# A minibinder against a transcriptional regulatory protein from Enterobacteriaceae

The site on this transcriptional regulatory protein from Enterobacteriaceae posed a mixed chemical problem. A binder had to cover aliphatic and aromatic side chains, accommodate the charges beside them, and satisfy an exposed stretch of backbone. All structures and binding effects here were computed and would need experiments to confirm them.

Target sequence: MNNVLIVDDDILVADVIRRIVEQTPAFKCCGIALSLGQAKEIISVNKKLADLILLDLYINKDNGLDLLPFLHSIHCKSDVIVISAADDSATIKDSLHYGVSDYLIKPFHISRLVDSLTRWKHKKTLLESQKIFNQSELDLLTHKIIPNTEKIRHLPKGLSTDTLRIICRWIDEHQHKKFTLNELASGIKISRISCRKYIIWLVSCHILAFDFSCGVTGRPAYRYWIRHQYYPYIKKYSEKP

Starting binder, 77 residues: MSEEFKELLEIFLDVFKEYFYDSDVRELLLEVFEVILNSDEADFVLASDGIIIHYKDEDDEFVLYLSRKDVKIERRR

At the start, the binder's first helix lay against the target helix bearing Leu12, Val16 and Arg19. Its first strand formed backbone hydrogen bonds with target Phe108 and Ile110, and later strands reached toward target Arg192 and Pro220. Each round was compared with the baseline, the best design up to that point.

## Round 1: Asp59Tyr

The Asp59Tyr substitution was predicted to reduce affinity sharply. This binder loop position had no stable target contact with either side chain. Elsewhere, binder Asp43 gained packing on target Tyr222, and binder Lys56 came near the like charge of target Arg192. These changes did not clearly explain so large a loss, and Asp59 was retained.

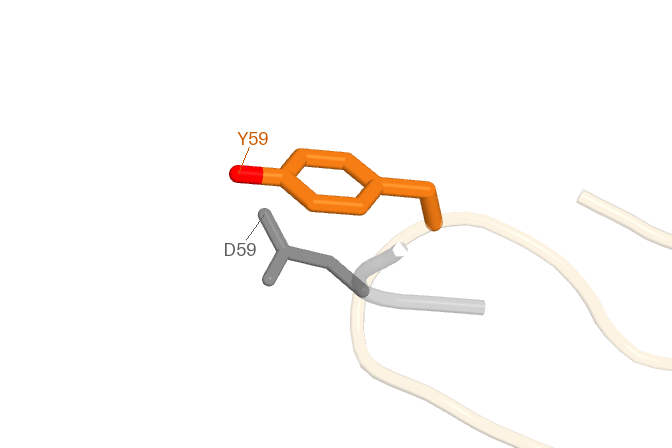
Asp59Tyr, with no target residue near enough to draw; close-ups show old side chains in gray, new ones in orange and target residues in blue. Only one of the repeated predictions is pictured each time, with dashes for its possible hydrogen bonds; a bond that most other predictions lack is treated as absent in the text.

## Round 2: Val15Ala + Tyr19His

With Val15Ala + Tyr19His, computed binding went down steeply. In the binder's first helix, Val15 had packed on target Val16 and Arg19, while Tyr19 had lain against target Leu12 and hydrogen-bonded to target Asp15. Ala15 only grazed target Leu12, and His19 held no consistent contact. The pose shifted, and binder Leu8 and Ile11 also lost packing. Either substitution could have unseated the helix, and neither was kept.

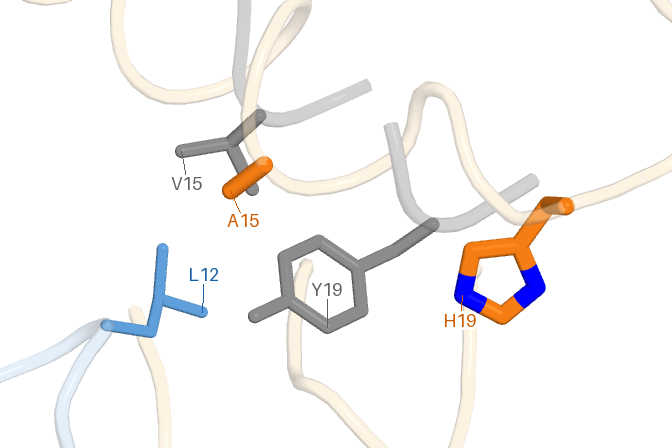
Val15Ala + Tyr19His near target Leu12, with the old binder laid onto the new pose.

## Round 3: Val45Phe

Given Val45Phe, the binder was expected to bind the target better. On the first strand, valine had contacted target Pro107, His109, Phe210 and Tyr222, whereas phenylalanine packed on target Phe108, His109 and Phe210. The larger, flat ring plausibly suited these aromatic neighbours, although binder Phe44 lost its packing on target Ile110. This design became the baseline.

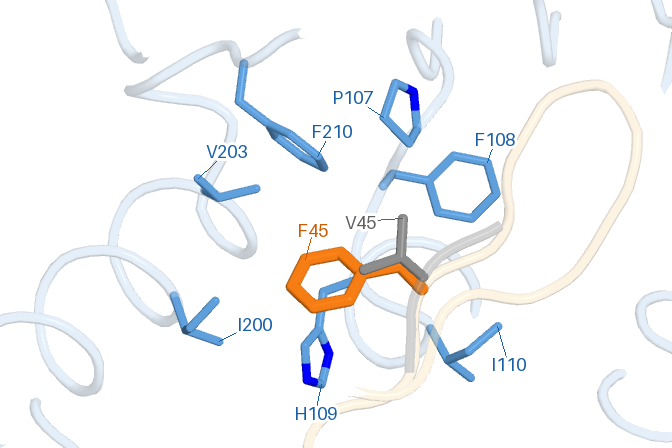
Val45Phe among target Pro107, Phe108, His109 and Phe210.

## Round 4: Arg76Ile

On this prediction, Arg76Ile left binding about the same. Arg76, on the binder's fourth strand, had sat near the like charge of target Arg192. Isoleucine merely brushed target Asn182, Arg192 and Pro220. Any repulsion it relieved was probably weak at this edge of the interface, and the baseline stood.

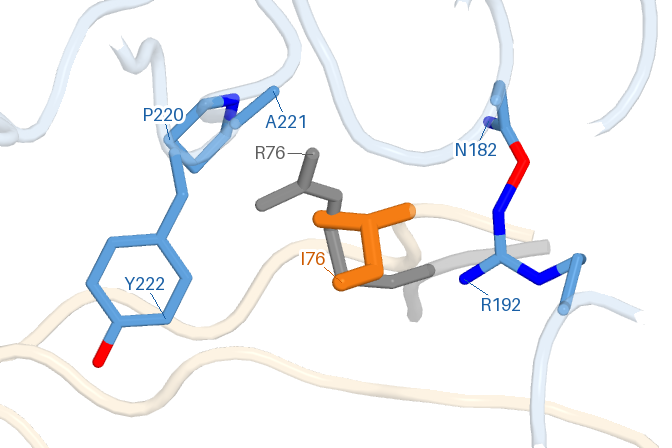
Arg76Ile beside target Asn182, Arg192 and Pro220.

## Round 5: Val15Ser

With Val15Ser, modelled binding was far poorer. Binder Val15 had packed on target Val16 and Arg19, but the serine variant could not be placed with confidence, so its contacts were unknown. A small polar side chain was presumably a poor substitute for valine against this nonpolar surface. Val15 stayed.

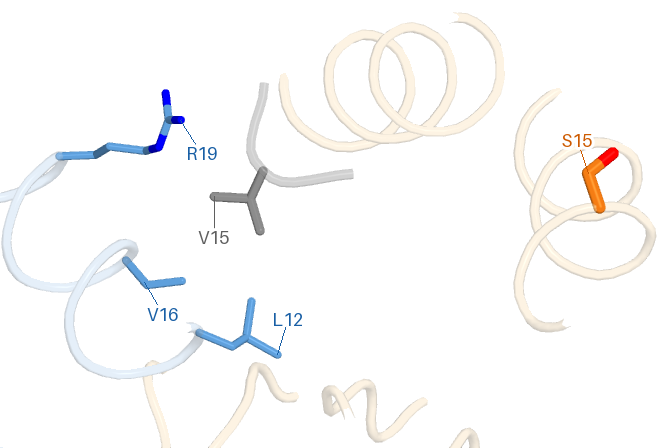
Val15Ser near target Leu12, Val16 and Arg19, with the variant laid onto the earlier design's pose.

## Round 6: Phe12Trp + Lys56Arg

Phe12Trp + Lys56Arg greatly impaired predicted binding. In the first helix, Phe12 had bridged target Val16 and Ile110, while tryptophan found no lasting contact. On the second strand, Lys56 had no regular partner, and arginine only skimmed target Asn182. An indole too bulky for the phenylalanine's space was the likelier cause, though the pair did not isolate it. Both were discarded.

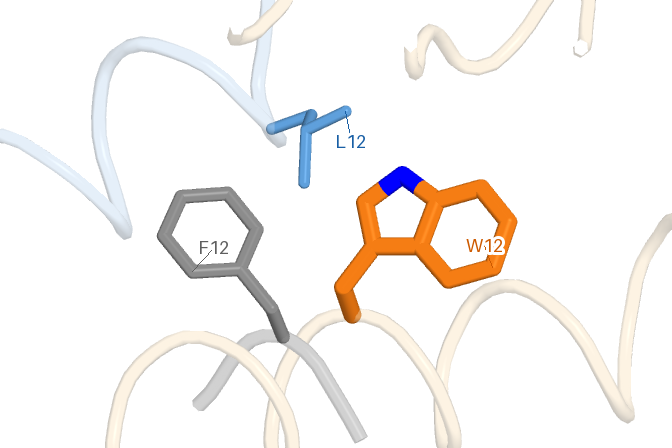
Phe12Trp near target Leu12, with the old binder laid onto the new pose.

## Round 7: Glu61Gln + Glu74Leu

The Glu61Gln + Glu74Leu substitutions were roughly neutral for computed affinity. In the baseline, Glu61 on the third strand formed a salt bridge with target Arg196, which glutamine hardly reached. On the fourth strand, leucine packed on target Pro220 as glutamate had. The salt bridge appeared dispensable, unless the two effects cancelled. The baseline was unchanged.

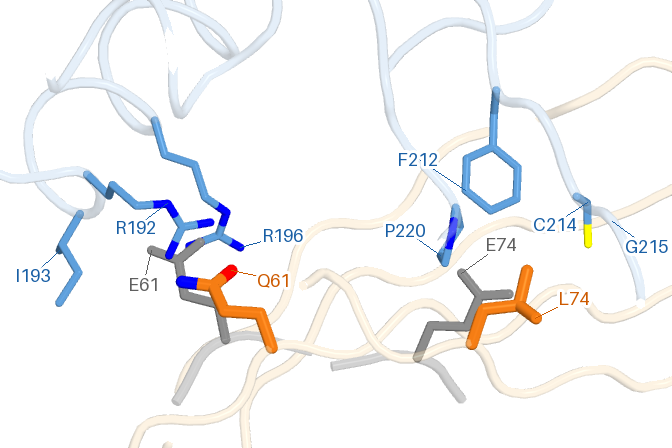
Glu61Gln + Glu74Leu near target Arg192, Arg196 and Pro220.

## Round 8: Ile11Asp + Phe20Tyr

Under Ile11Asp + Phe20Tyr, predicted binding fell a long way. Binder Ile11, in the first helix, had packed on target Arg19, Ile20 and Gln23, while binder Phe20, in the following loop, had only brushed target Leu12. The variant had no reliable pose. Putting a carboxylate into a hydrophobic contact seemed the more damaging change, even with an arginine nearby, but neither substitution was tested alone. Neither was kept.

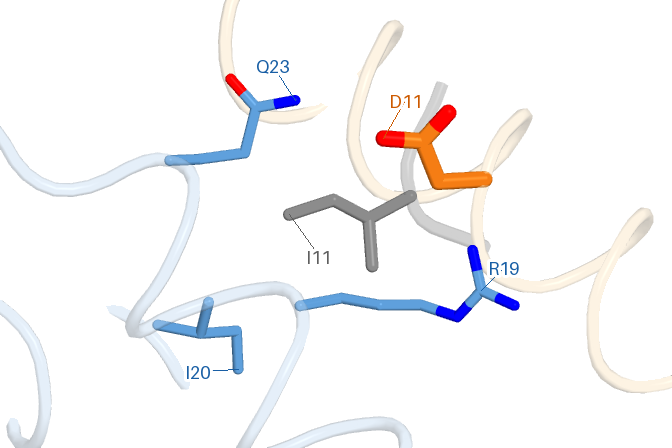
Ile11Asp near target Arg19, Ile20 and Gln23, with the variant laid onto the earlier design's pose.

## Round 9: Ser48Thr

Given Ser48Thr, the binder was predicted to bind much as before. Serine in this loop had lightly touched target Asp10, Val13, Ala85 and Lys106, and threonine stayed similarly loose against all but Asp10. The added methyl group apparently found little to bury. Ser48 remained.

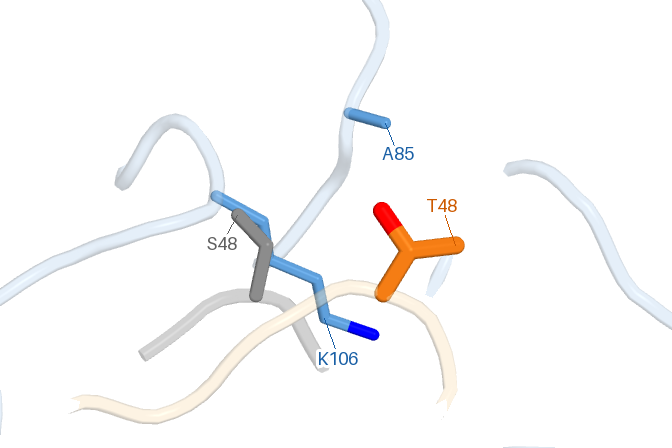
Ser48Thr beside target Ala85 and Lys106.

## Round 10: Glu74Ala

In the model, Glu74Ala made binding no different to speak of. Alanine still packed on target Pro220, as glutamate and leucine had. This suggested that the contact needed neither a charge nor a long side chain. The baseline stood.

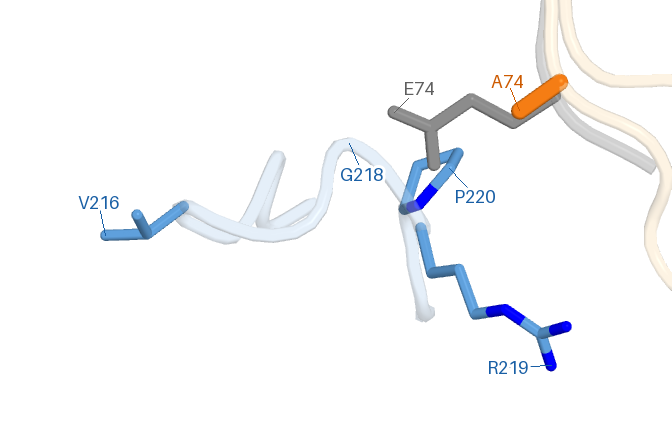
Glu74Ala near target Arg219 and Pro220.

## Round 11: Phe12Trp + Ile51Phe

With Phe12Trp + Ile51Phe, binding was expected to be much poorer. Binder Trp12 again failed to hold the contacts that phenylalanine had made with target Val16 and Ile110. On the second strand, Phe51 kept isoleucine's packing on target Val16 and added target Leu12. The repeated loss with a different partner pointed toward tryptophan, without clearing Phe51. Both were dropped.

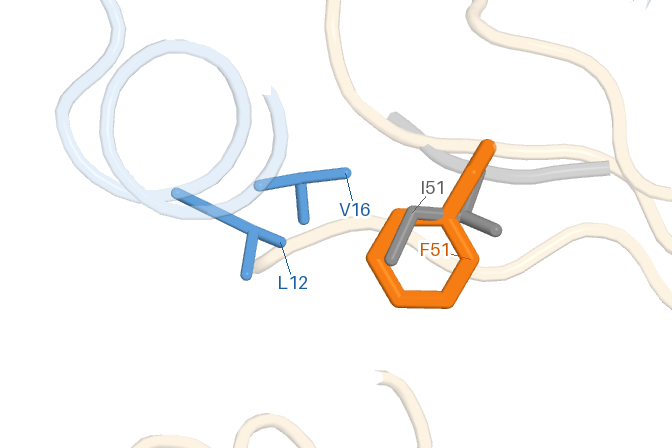
Ile51Phe near target Leu12 and Val16, with the old binder laid onto the new pose.

## Round 12: Tyr19His + Leu46Ile

Tyr19His + Leu46Ile improved predicted binding. Binder His19 preserved tyrosine's packing on target Ile11, Leu12 and Asp15, including the hydrogen bond to Asp15. On the first strand, Ile46 kept leucine's contact with target Val16 and its packing and backbone hydrogen bond with target Phe108, but traded target Val13 and Ile17 for Ile110. Binder Phe20 settled onto target Leu12, while binder Val15 lost target Arg19.

Isoleucine's β-branched shape may have suited the strand, but neither substitution could be credited alone. Both entered the baseline, showing that the His19 of round 2 could be accommodated in another context.

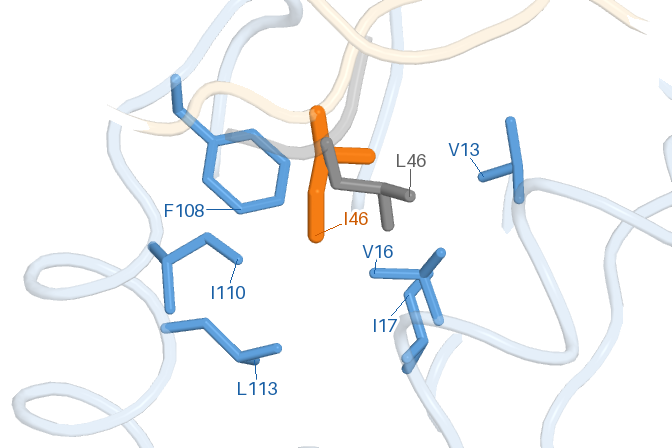
Leu46Ile among target Val13, Val16, Ile17, Phe108 and Ile110.

## Round 13: Phe45Leu + Ile46Phe

The Phe45Leu + Ile46Phe substitutions were computed to reduce affinity substantially. Binder Leu45 still packed on target Phe108 and His109 and also met Phe210. Binder Phe46 retained isoleucine's contacts and extended to target Val13, Ile17, Ile20 and Leu113. Binder Asp43, however, lost its hydrogen bond to target His109. The broader contacts did not account for the loss, which might have reflected crowding at 46 or the missing ring at 45. The baseline was retained.

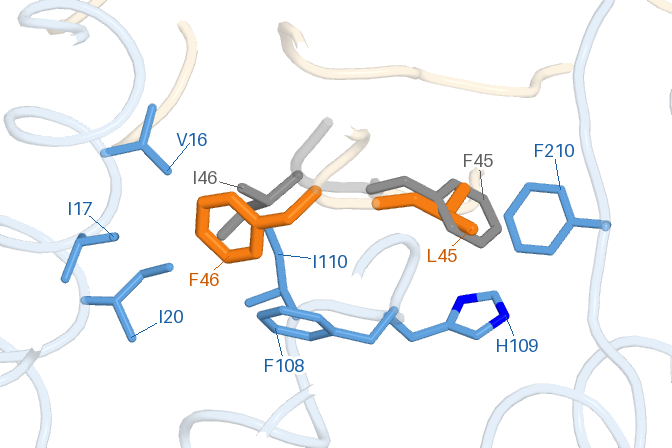
Phe45Leu + Ile46Phe among target Val16, Ile17, Ile20, Phe108, His109, Ile110 and Phe210.

## Round 14: Val15Ala

With Val15Ala alone, modelled binding went down. Binder Val15 had packed on target Val16, whereas alanine contacted target Arg19 instead. Binder Ile46 also lost target Val16, and binder Asp14 lost its salt bridge to target Arg19. Together with rounds 2 and 5, this suggested that the position needed valine's nonpolar bulk, and Val15 was kept.

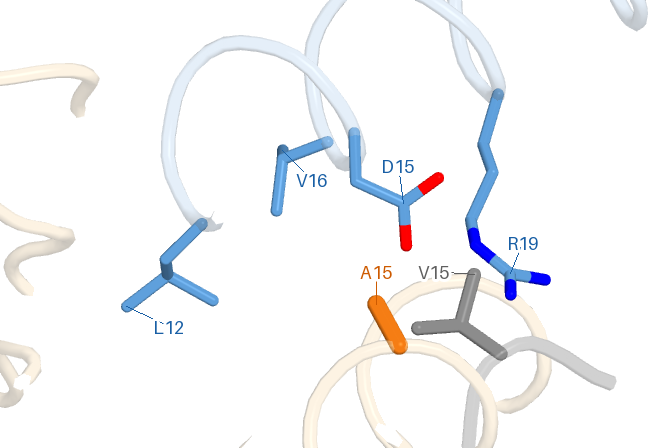
Val15Ala near target Leu12, Asp15, Val16 and Arg19.

## Round 15: Asp49Lys + Arg76Ile

Given Asp49Lys + Arg76Ile, the binder was expected to bind about equally well. In a binder loop, Asp49 had grazed target Asp10 and Val13, and lysine formed a salt bridge with target Asp9. Arg76 had no persistent contact in this baseline, and isoleucine just reached target Pro220. The new ion pair may have gained little over the solvation it replaced. Neither substitution was carried forward.

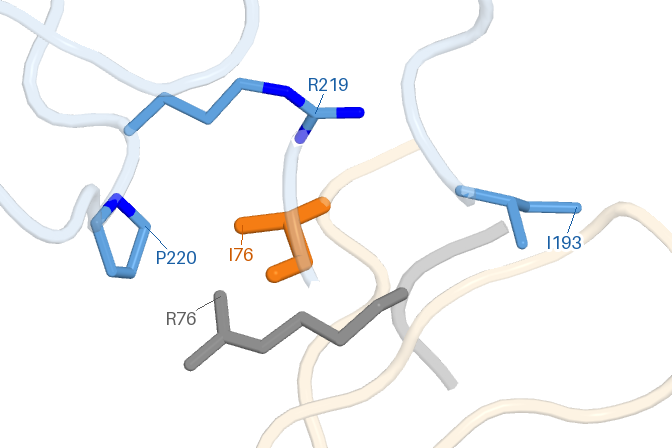
Arg76Ile near target Ile193, Arg219 and Pro220.

## Round 16: Lys56Arg

On this prediction, Lys56Arg left binding essentially unchanged. Binder Lys56 had no stable contact, and arginine approached the like charge of target Arg192 without evident cost. Although the baseline had changed since round 6, this supported Trp12 as the cause of that earlier loss. Lys56 stayed.

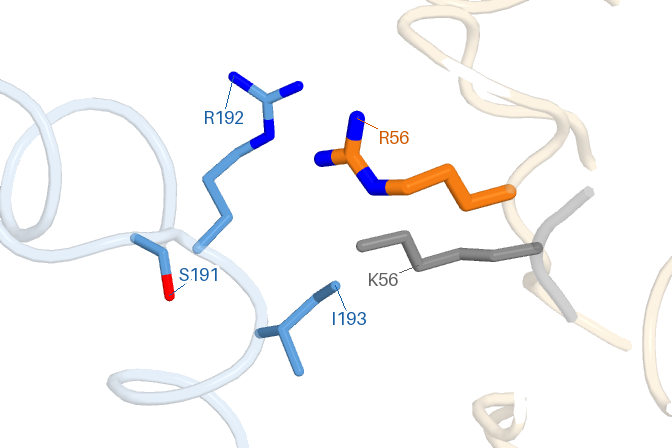
Lys56Arg near target Ser191, Arg192 and Ile193.

## Round 17: Glu41Ser + Asp57Lys

With Glu41Ser + Asp57Lys, computed binding was comparable to the baseline's. Neither binder position, 41 in a loop or 57 on the second strand, engaged the target consistently before or after, which probably explained the tolerance. New packing elsewhere, including binder Phe45 on target Val203, brought no clear benefit. The pair was not adopted.

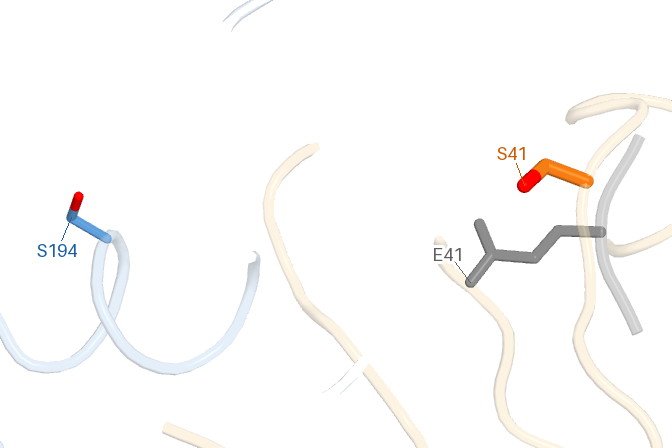
Glu41Ser near target Ser194.

## The resulting design

The best design was that of round 12, carrying Tyr19His + Val45Phe + Leu46Ile. It was predicted to bind better than the starting binder, with a confidently modelled interface.

Final sequence: MSEEFKELLEIFLDVFKEHFYDSDVRELLLEVFEVILNSDEADFFIASDGIIIHYKDEDDEFVLYLSRKDVKIERRR

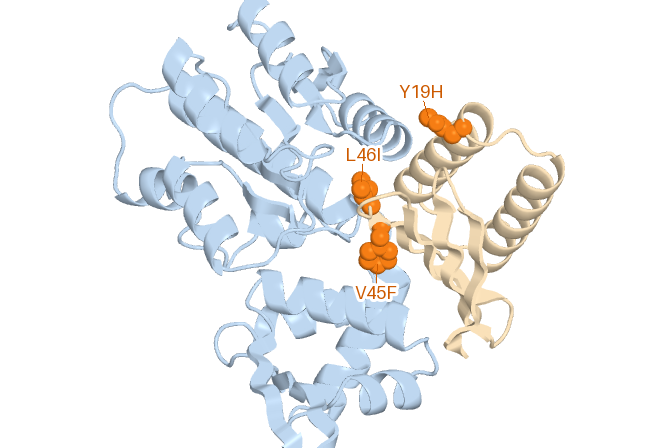
The final complex, with the target in pale blue, the binder in pale orange and the side chains that differ from the start as orange spheres.

## What the target wanted from a binder

The predictions favored a closely fitted hydrophobic core around target Val16 and Ile110. On the binder's helix, this meant isoleucine at 11, phenylalanine at 12 and valine at 15. At 19, tyrosine or histidine could supply a ring against target Leu12 and a hydrogen bond to target Asp15. Binder Asp14 and Glu18 formed salt bridges with target Arg19, though neither was varied.

On the first strand, the models favored phenylalanine at 45, against target Phe108 and His109, and an aliphatic residue at 46, with isoleucine in the best design. The backbones of binder residues 44 and 46 hydrogen-bonded to target Ile110 and Phe108, respectively.

The predictions argued against small or polar residues at 15 and, for unclear reasons, tyrosine at 59. Tryptophan at 12, aspartate at 11 and Phe45Leu + Ile46Phe also looked best avoided, although the evidence came from paired substitutions. Changes tried at binder positions 41, 48, 49, 57, 61, 74 and 76, and Lys56Arg alone, were tolerated without predicted gain, so the fit of the core appeared to matter more than peripheral charge.